Side-chain swaps in a nanobody designed against a DsbD N-terminal domain protein

The target is a thiol:disulfide interchange protein DsbD N-terminal domain-containing protein from Bacteroidota.

Target sequence: MRVLLLLLLLPVLSAKAQSTFDKKIEAAARTLSCALPDEREPVTLNAMLVNEKDSIAVIVKAALAPGWHIYQYVPQNLPYIPIDHVLQLPKSITAVGGWIKTDPASSANDPGVLIYENEAVFIHKALRIENNGKDTIVAGLYYQTCNLRQCLPPVEKTFNLVPGK

Starting nanobody, numbered sequentially along the chain: EVQLLESGGGEVQPGGSLRLSCAASGFTFSKYFMSWYRQAPGKQREWVSVINPLGITLYAESVKGRFTISRDNAKNTLYLQMSSLRAEDTAVYYCAKLKRKGENDGDYWGQGTLVTVKP

Modelled complex:
């Protein structure tokens, strides 16, 4: 019982330090804007970095026009193409953990399909292990978007992001 | 190296039929989504159809009911059967290999085959 109290104290201290960086990430993700999507471009993306010392977070945000969606998961009996994340890191930067993603919704029309509508945010943490001042991170999304009547071809959109200011 | 070689294009009368083929090599054909695209003169490239590794298909609205995509995984070949052809179907048709999840390379296209539907 009393050993659990000491373990709880240690995580709280660690969480407070991570919570400061995590709060910066959450604020950046909330304020990162995408161009307004429409019927000609139903999915718009934007991306940014959040830095704190050697800690880096890559944020990719998608905005979707009303009635349009992208696929988080598609069963093999359906032809839709699910999203894939693009993250290319230079040797001086190493990935930490995995992607943190907006929770998807179940598709009303396709059982077993998971989708994103309106907005989706994708976050990946990294650690800069060497600062050469010339690092470029490539981040983005590969996706197919559909509405109830049509699908568009899959596309890949990427951003060149420079850490350290 | 990925190679995609389209064939079967040509001239046809309105209402006619053509069958396009795409010979694929340099990758494990059976594991990839395969697609047809087309580009009419002065227009952007547009998607026509896609087929997944299990043979499940999806079509652009403009070709539904007239075009049939299929694949032969044993022969590494993609097909497009085109029927009830119209003047607006005149385009260069491209075979495409779509990237798989986690690949850093993008999609690959062939050189295309010209389909001309005479007025």
């Amino acid at each position: 019982m009393r050993v659990l109290l000491l373990l709880l104290l240690l995580p709280v201290l660690s969480a407070k330090a991570q919570s400061t960086f995590d709060k910066k990430i959450e604020a950046a993700a909330r304020t990162l804007s995408c161009a307004l999507p429409d019927e000609r471009e139903p999915v718009t993306l934007n991306a940014m970095l959040v830095n704190e010392k050697d800690s880096i977070a890559v944020i990719v945000k998608a905005a979707l026009a009303p009635g349009w969606h992208i696929y988080q998961y598609v069963p093999q009996n359906l032809p839709y193409i699910p999203i894939d994340h693009v993250l290319q890191l230079p040797k001086s930067i190493t990935a930490v953990g995995g992607w943190i993603k907006t929770d998807p919704a179940s598709s009303a029309n396709d059982p077993g399909v998971l989708i994103y509508e309106n907005e989706a945010v994708f976050i990946h943490k990294a650690l800069r292990i060497e600062n050469n001042g010339k690092d470029t991170i490539v981040a983005g999304l590969y996706y197919q978007t559909c509405n109830l009547r049509q699908c568009l071809p899959p596309v890949e959109k990427t951003f060149n992001l420079v850490p350290g200011k | 190296e990925v190679q995609l070689l389209e064939s079967g294009g040509g001239e046809v009368q309105p209402g006619g039929s053509l069958r396009l083929s795409c010979a694929a090599s340099g990758f494990t054909f059976s594991k990839y989504f395969m697609s047809w695209y087309r580009q009419a003169p002065g227009k952007q490239r547009e998607w026509v159809s896609v087929i997944n590794p299990l043979g499940i298909t999806l079509y652009a609205e403009s070709v539904k009911g007239r075009f049939t995509i299929s694949r032969d995984n044993a022969k590494n070949t993609l097909y497009l059967q085109m029927s009830s052809l119209r003047a607006e179907d005149t385009a260069v048709y491209y075979c495409a290999k779509l990237k798989r999840k986690g690949e850093n390379d993008g999609d690959y296209w062939g050189q295309g085959t010209l389909v001309t539907v005479k007025p």

Every structure and binding outcome we discuss is computed rather than measured.

1. When introduced into this binder, p.Leu98Asp + p.Arg100Thr impairs predicted binding. In the binder's CDR3 loop, Leu98 rests against target Pro154, while Arg100 only grazes target Asp84. The variant has no reliable bound arrangement. Putting a charge against a nonpolar proline ring is a plausible cost, but we cannot separate the two swaps.

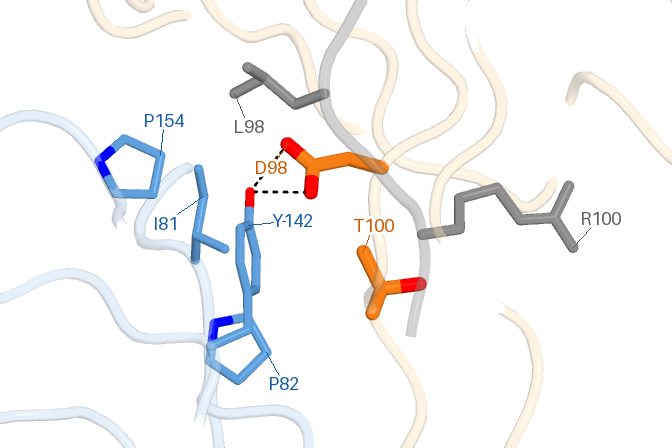
Here is p.Leu98Asp + p.Arg100Thr, with old side chains gray, new ones orange, and target Ile81, Pro82, Tyr142 and Pro154 blue. Dashes in these pictures mark polar contacts in a single prediction; the discussion ignores those that don't recur across predictions.

2. With the starting design still our baseline, p.Leu54Tyr + p.Leu58Ile lowers predicted affinity. Both leucines belong to CDR2: Leu54 meets target Gln76, and Leu58 lies against target Pro79, Tyr80 and Cys151. The variant cannot be placed with confidence. Either the bulky ring at 54 or the earlier branching of isoleucine at 58 might spoil the fit.

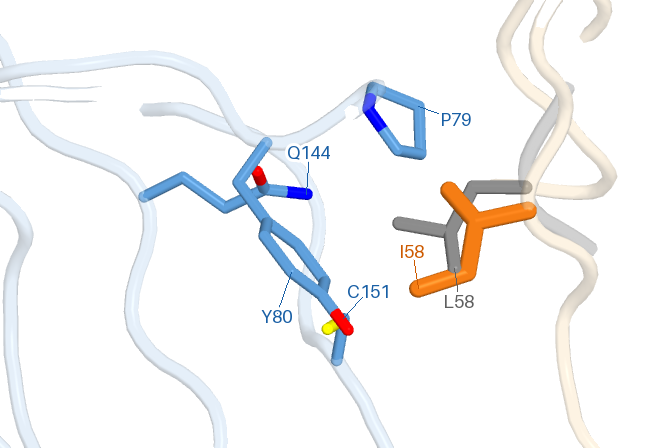
We see p.Leu58Ile beside target Pro79, Tyr80, Gln144 and Cys151.

3. Modelled affinity after p.Asn52Trp + p.Lys101Asp stands below that of the starting design. Asn52 in CDR2 hydrogen-bonds to the backbone of target Gln76 and Leu78, and Lys101 in CDR3 leans on target Asp84. The new contacts are uncertain. Tryptophan is unlikely to reproduce the bonds of a small amide, and aspartate would bring one acid toward another, so either could contribute.

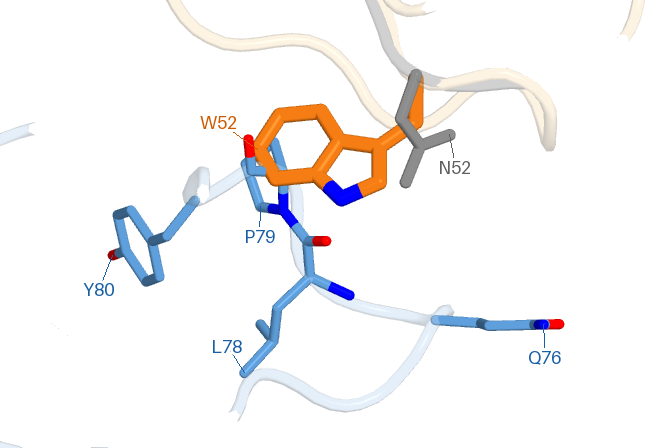
This view lays p.Asn52Trp onto the earlier design's pose, with target Gln76, Leu78, Pro79 and Tyr80.

4. We compare p.Leu54Gly with the starting design, and the prediction is worse. Glycine removes the CDR2 side chain that meets target Gln76, and no dependable pose emerges. Because this swap comes alone, we can infer that the leucine is useful, either through that contact or by keeping the loop less flexible.

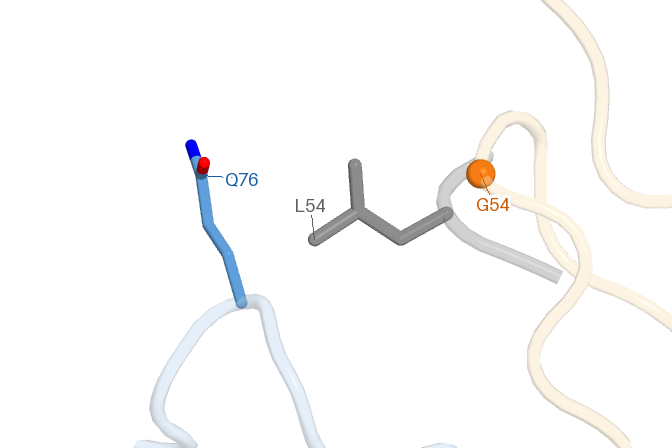
The swap p.Leu54Gly appears next to target Gln76.

5. Introducing p.Ile56Gly impairs predicted binding. Ile56 in CDR2 lies along the target loop at Asn77, Leu78 and Pro79, and with glycine the binder's placement becomes uncertain. Glycine offers no side chain to cover those residues and gives the backbone more freedom, both possible reasons for the loss.

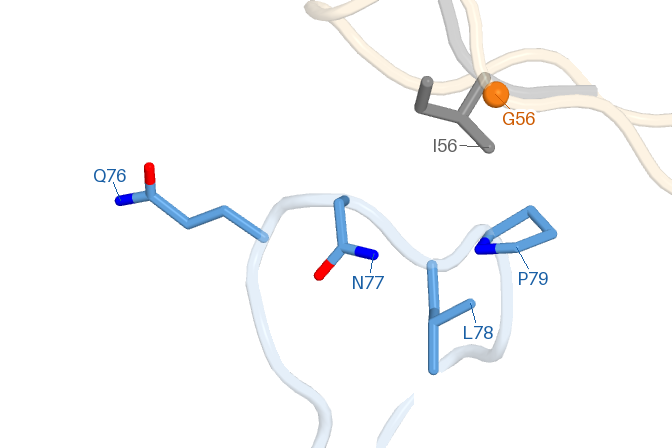
Target Gln76, Asn77, Leu78 and Pro79 are drawn around p.Ile56Gly.

6. With the starting design as the baseline, p.Ile56Ala raises predicted affinity. Alanine gives up target Asn77 but keeps Leu78 and Pro79, and binder Phe33 in CDR1 gains a contact with target Pro79. Taken with the glycine result, this suggests that a methyl group supplies enough nonpolar surface while letting the neighbors settle closer. We carry Ala56 forward.

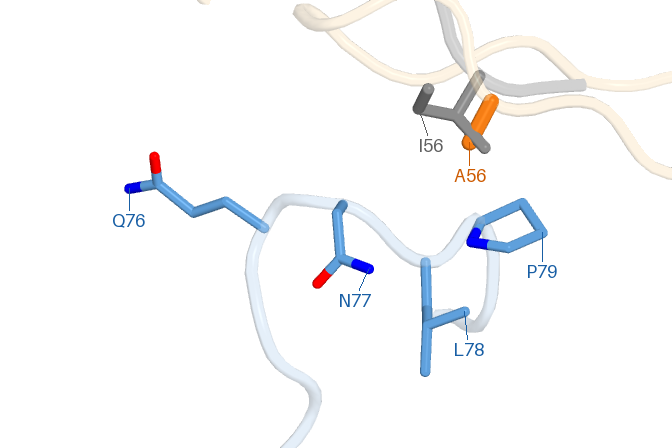
Target Gln76, Asn77, Leu78 and Pro79 are drawn around p.Ile56Ala.

7. Computed affinity after p.Glu103Leu stands about level with that of the best design so far. This CDR3 position only brushes target Asp84, whether it holds an acid or a hydrophobic side chain. It probably sits too far out for this difference to matter, and we keep Glu103.

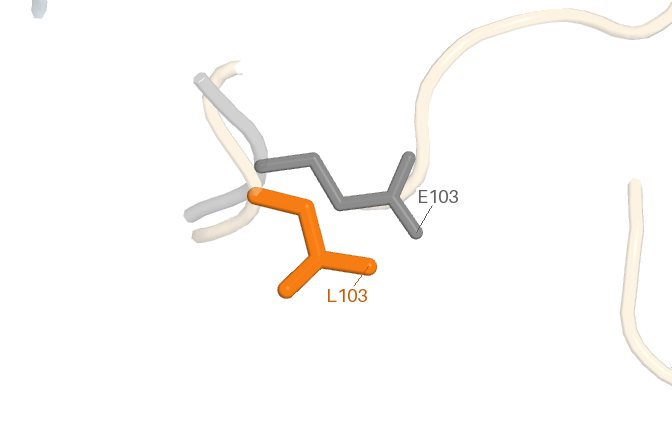
This is p.Glu103Leu, with no target residue near enough to draw.

8. Set p.Leu98Gly against the best design so far, and the prediction is far worse. The swap deletes the CDR3 side chain that covers target Pro154, leaving no trustworthy bound model. Here position 98 changes alone, so the leucine appears important, perhaps for supporting the loop as well as for its nonpolar contact.

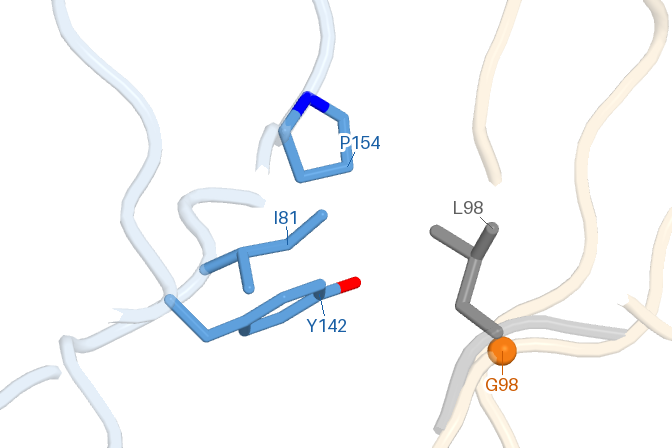
Laid onto the earlier design's pose, p.Leu98Gly is shown with target Ile81, Tyr142 and Pro154.

9. When introduced into this binder, p.Lys101Pro impairs modelled binding. The binder's lysine touches target Asp84 and sits near a like charge, the target's own Lys101. Proline keeps the Asp84 contact and removes that charge pairing. Elsewhere, however, binder Phe33 loses target Pro79, and binder Asp107 loses a hydrogen bond to target Tyr142. Proline's constrained backbone may reshape CDR3 and shift how the binder sits.

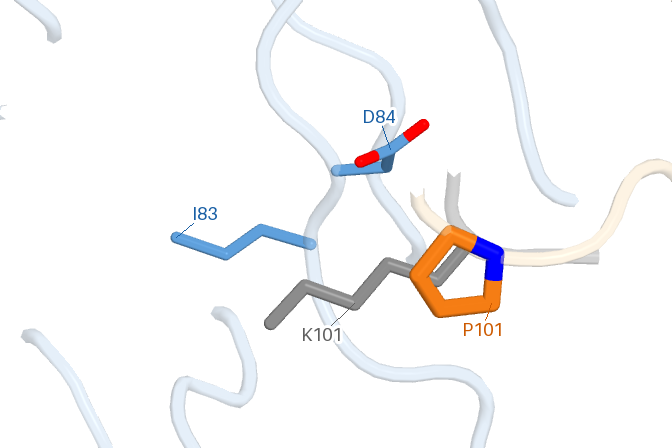
We see p.Lys101Pro with target Ile83 and Asp84.

10. Relative to the best design so far, p.Thr57Ala raises predicted affinity. This CDR2 residue loses a hydroxyl and a methyl group, yet it only skims target Pro79 before and after. The contacts do not explain the gain. Ala57 joins Ala56 in the design we carry forward.

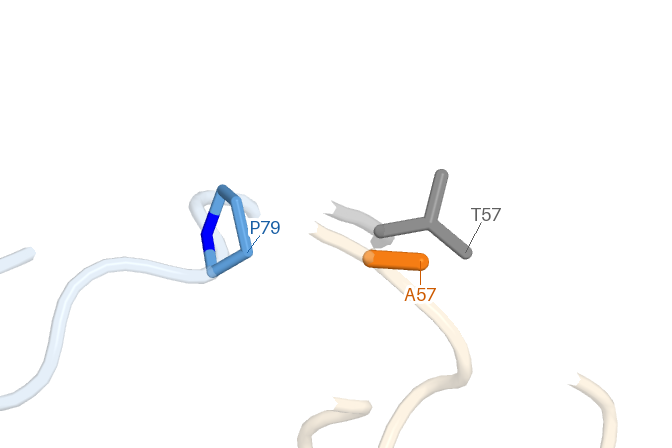
The swap p.Thr57Ala appears beside target Pro79.

11. Expected affinity after p.Lys99Asp stands far below that of the best design so far. Lys99 in CDR3 forms salt bridges with Asp84 and Glu156 on the target's strands and rests against target Tyr142. With aspartate, no convincing complex is predicted. The likely reason is that a short, negative side chain cannot bridge those two acids and would repel them.

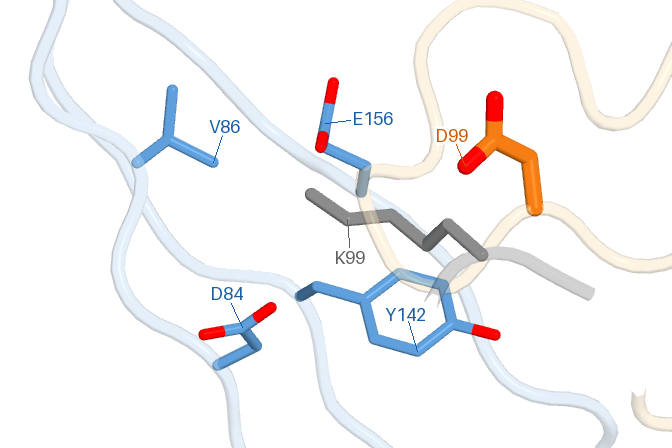
Here p.Lys99Asp is shown with target Asp84, Val86, Tyr142 and Glu156.

12. For p.Lys101Pro + p.Glu103Asp versus the best design so far, the prediction is far worse. Within CDR3, position 101 still contacts target Asp84 and position 103 still hardly reaches it, so the contacts leave the drop unexplained. Proline alone is already unfavorable in variant 9. The shorter acid may add to the cost, but we have no test of it by itself.

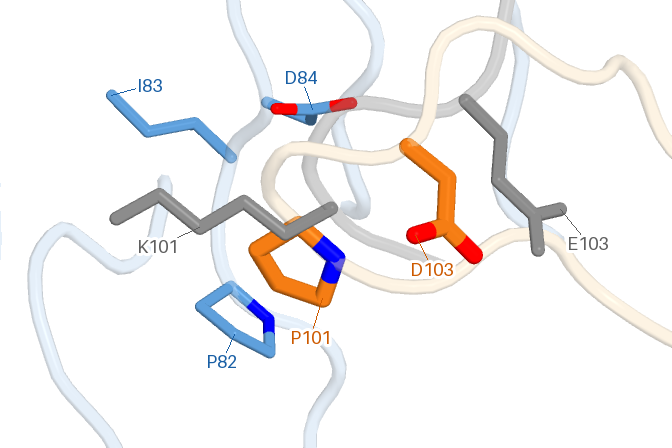
The pair p.Lys101Pro + p.Glu103Asp is drawn with target Pro82, Ile83 and Asp84.

13. Introducing p.Leu58Ser severely impairs predicted binding. Leucine at this CDR2 position spans target Pro79, Tyr80 and Cys151, whereas serine reaches only Pro79. Binder Asn52 also loses its contact with that proline. A small polar side chain seems a poor match for this largely hydrophobic patch, which leucine is long enough to cover.

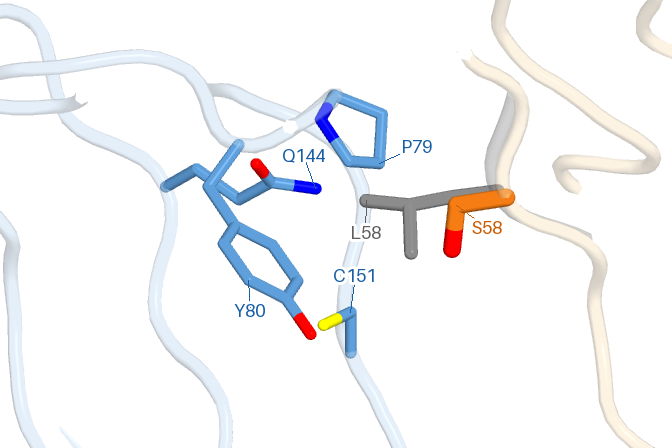
We see p.Leu58Ser beside target Pro79, Tyr80, Gln144 and Cys151.

14. With the best design so far as the baseline, p.Leu54Asn + p.Leu98His sharply lowers computed affinity. Binder Leu54 meets target Gln76, while binder Leu98 now only lightly touches target Ile81, Tyr142 and Pro154. The variant's pose is too uncertain to read. Both swaps make a leucine site more polar, and both sites also suffer with glycine, so we cannot assign the loss to just one.

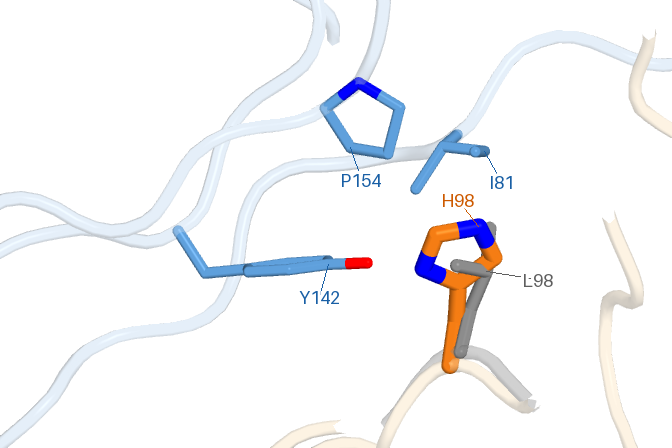
This view lays p.Leu98His onto the earlier design's pose, with target Ile81, Tyr142 and Pro154.

15. Predicted affinity after p.Lys101Asn stands below that of the best design so far. Both side chains lie against target Asp84, so the contacts alone give no reason. Asparagine and proline each remove a long, positive side chain from CDR3, which suggests that lysine's general attraction to this acidic region may help.

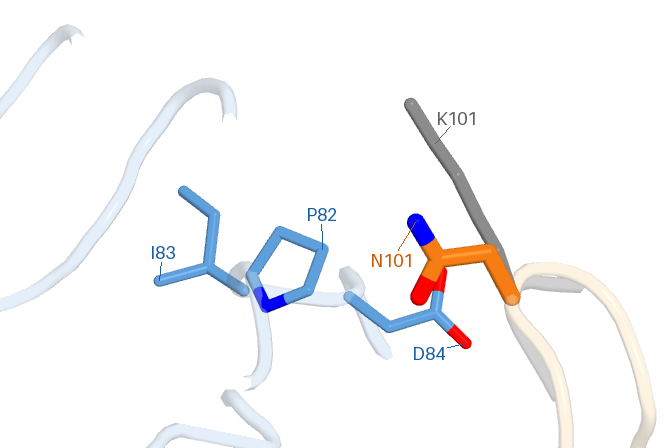
Target Pro82, Ile83 and Asp84 accompany p.Lys101Asn.

16. We compare p.Val50Ile + p.Lys99Arg with the best design so far, and the prediction is better. In CDR2, Val50 scarcely reaches target Ile81, while isoleucine, one carbon larger, fits against both Ile81 and Pro154. In CDR3, arginine preserves the salt bridges to target Asp84 and Glu156 and the contact with Tyr142. Fuller nonpolar packing, arginine's broader charged group, or both could account for the gain. We carry the two swaps forward together.

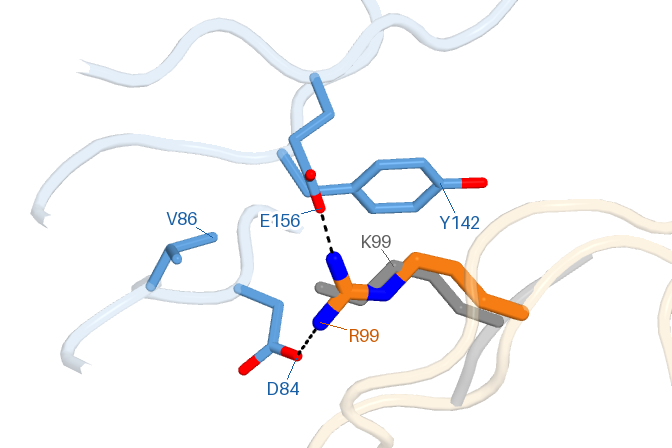
Here p.Lys99Arg is shown with target Asp84, Val86, Tyr142 and Glu156.

17. When introduced into this binder, p.Asp107Asn has essentially no effect on predicted binding. In the current design this CDR3 residue makes only glancing contact with target Tyr142, as either the acid or the amide. Its charge seems to matter little, and we keep Asp107.

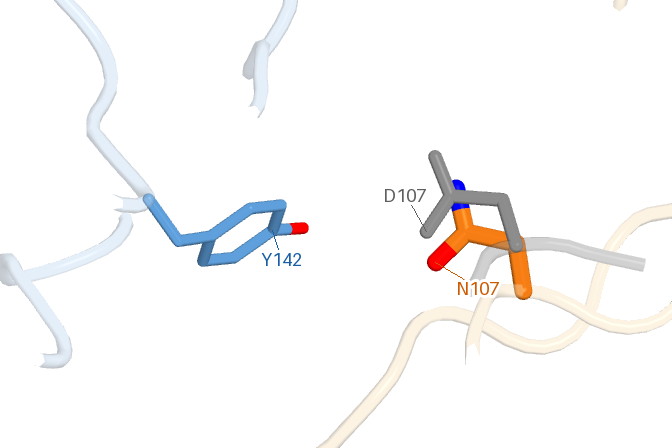
The swap p.Asp107Asn appears next to target Tyr142.

The best design overall is therefore variant 16, which differs from the start by p.Val50Ile + p.Ile56Ala + p.Thr57Ala + p.Lys99Arg. Its predicted binding ranks far above that of the starting design, although confidence in the modelled interface is moderate.

Final sequence: EVQLLESGGGEVQPGGSLRLSCAASGFTFSKYFMSWYRQAPGKQREWVSIINPLGAALYAESVKGRFTISRDNAKNTLYLQMSSLRAEDTAVYYCAKLRRKGENDGDYWGQGTLVTVKP

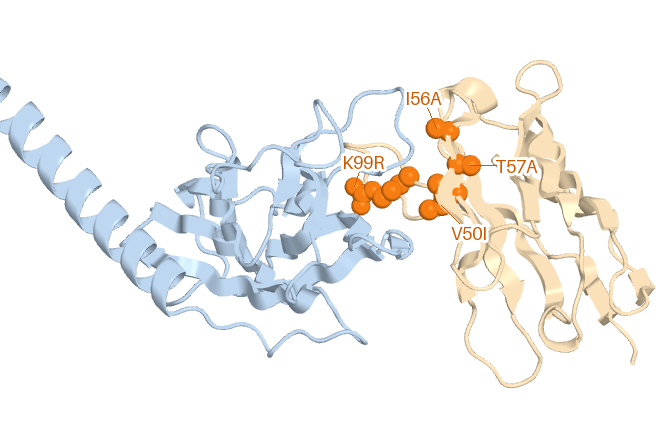
The whole final complex shows the target in pale blue, the binder in pale orange, and the side chains that differ from the start as orange spheres.

So what does this target want from a binder? Along the target loop from Gln76 to Ile81, the predictions favor a closely fitted, mostly nonpolar CDR2. That means leucine at 54, a small alanine at 56, and leucine at 58 reaching across to target Cys151, with binder Asn52 bonding to the loop's backbone. Alanine is also favored at 57, for reasons the contacts do not reveal.

Around target Ile81, Pro153 and Pro154, the favored design presents hydrophobic side chains: Ile50, tested only alongside Arg99, and Leu98, which appears to matter even though its contact becomes light. Binder Phe33 and the framework residues Tyr37 and Trp47 add aromatic contacts, though no variant tests them. Facing target Asp84 and Glu156, the predictions favor a long, positive side chain at binder position 99 and lysine at 101, while the backbone of binder Gly102 hydrogen-bonds to Asp84.

The predictions argue against an acid at binder position 99, glycine at 54, 56 or 98, serine at 58, and proline or asparagine at 101. The single swaps at the peripheral positions 103 and 107 offer no expected gain.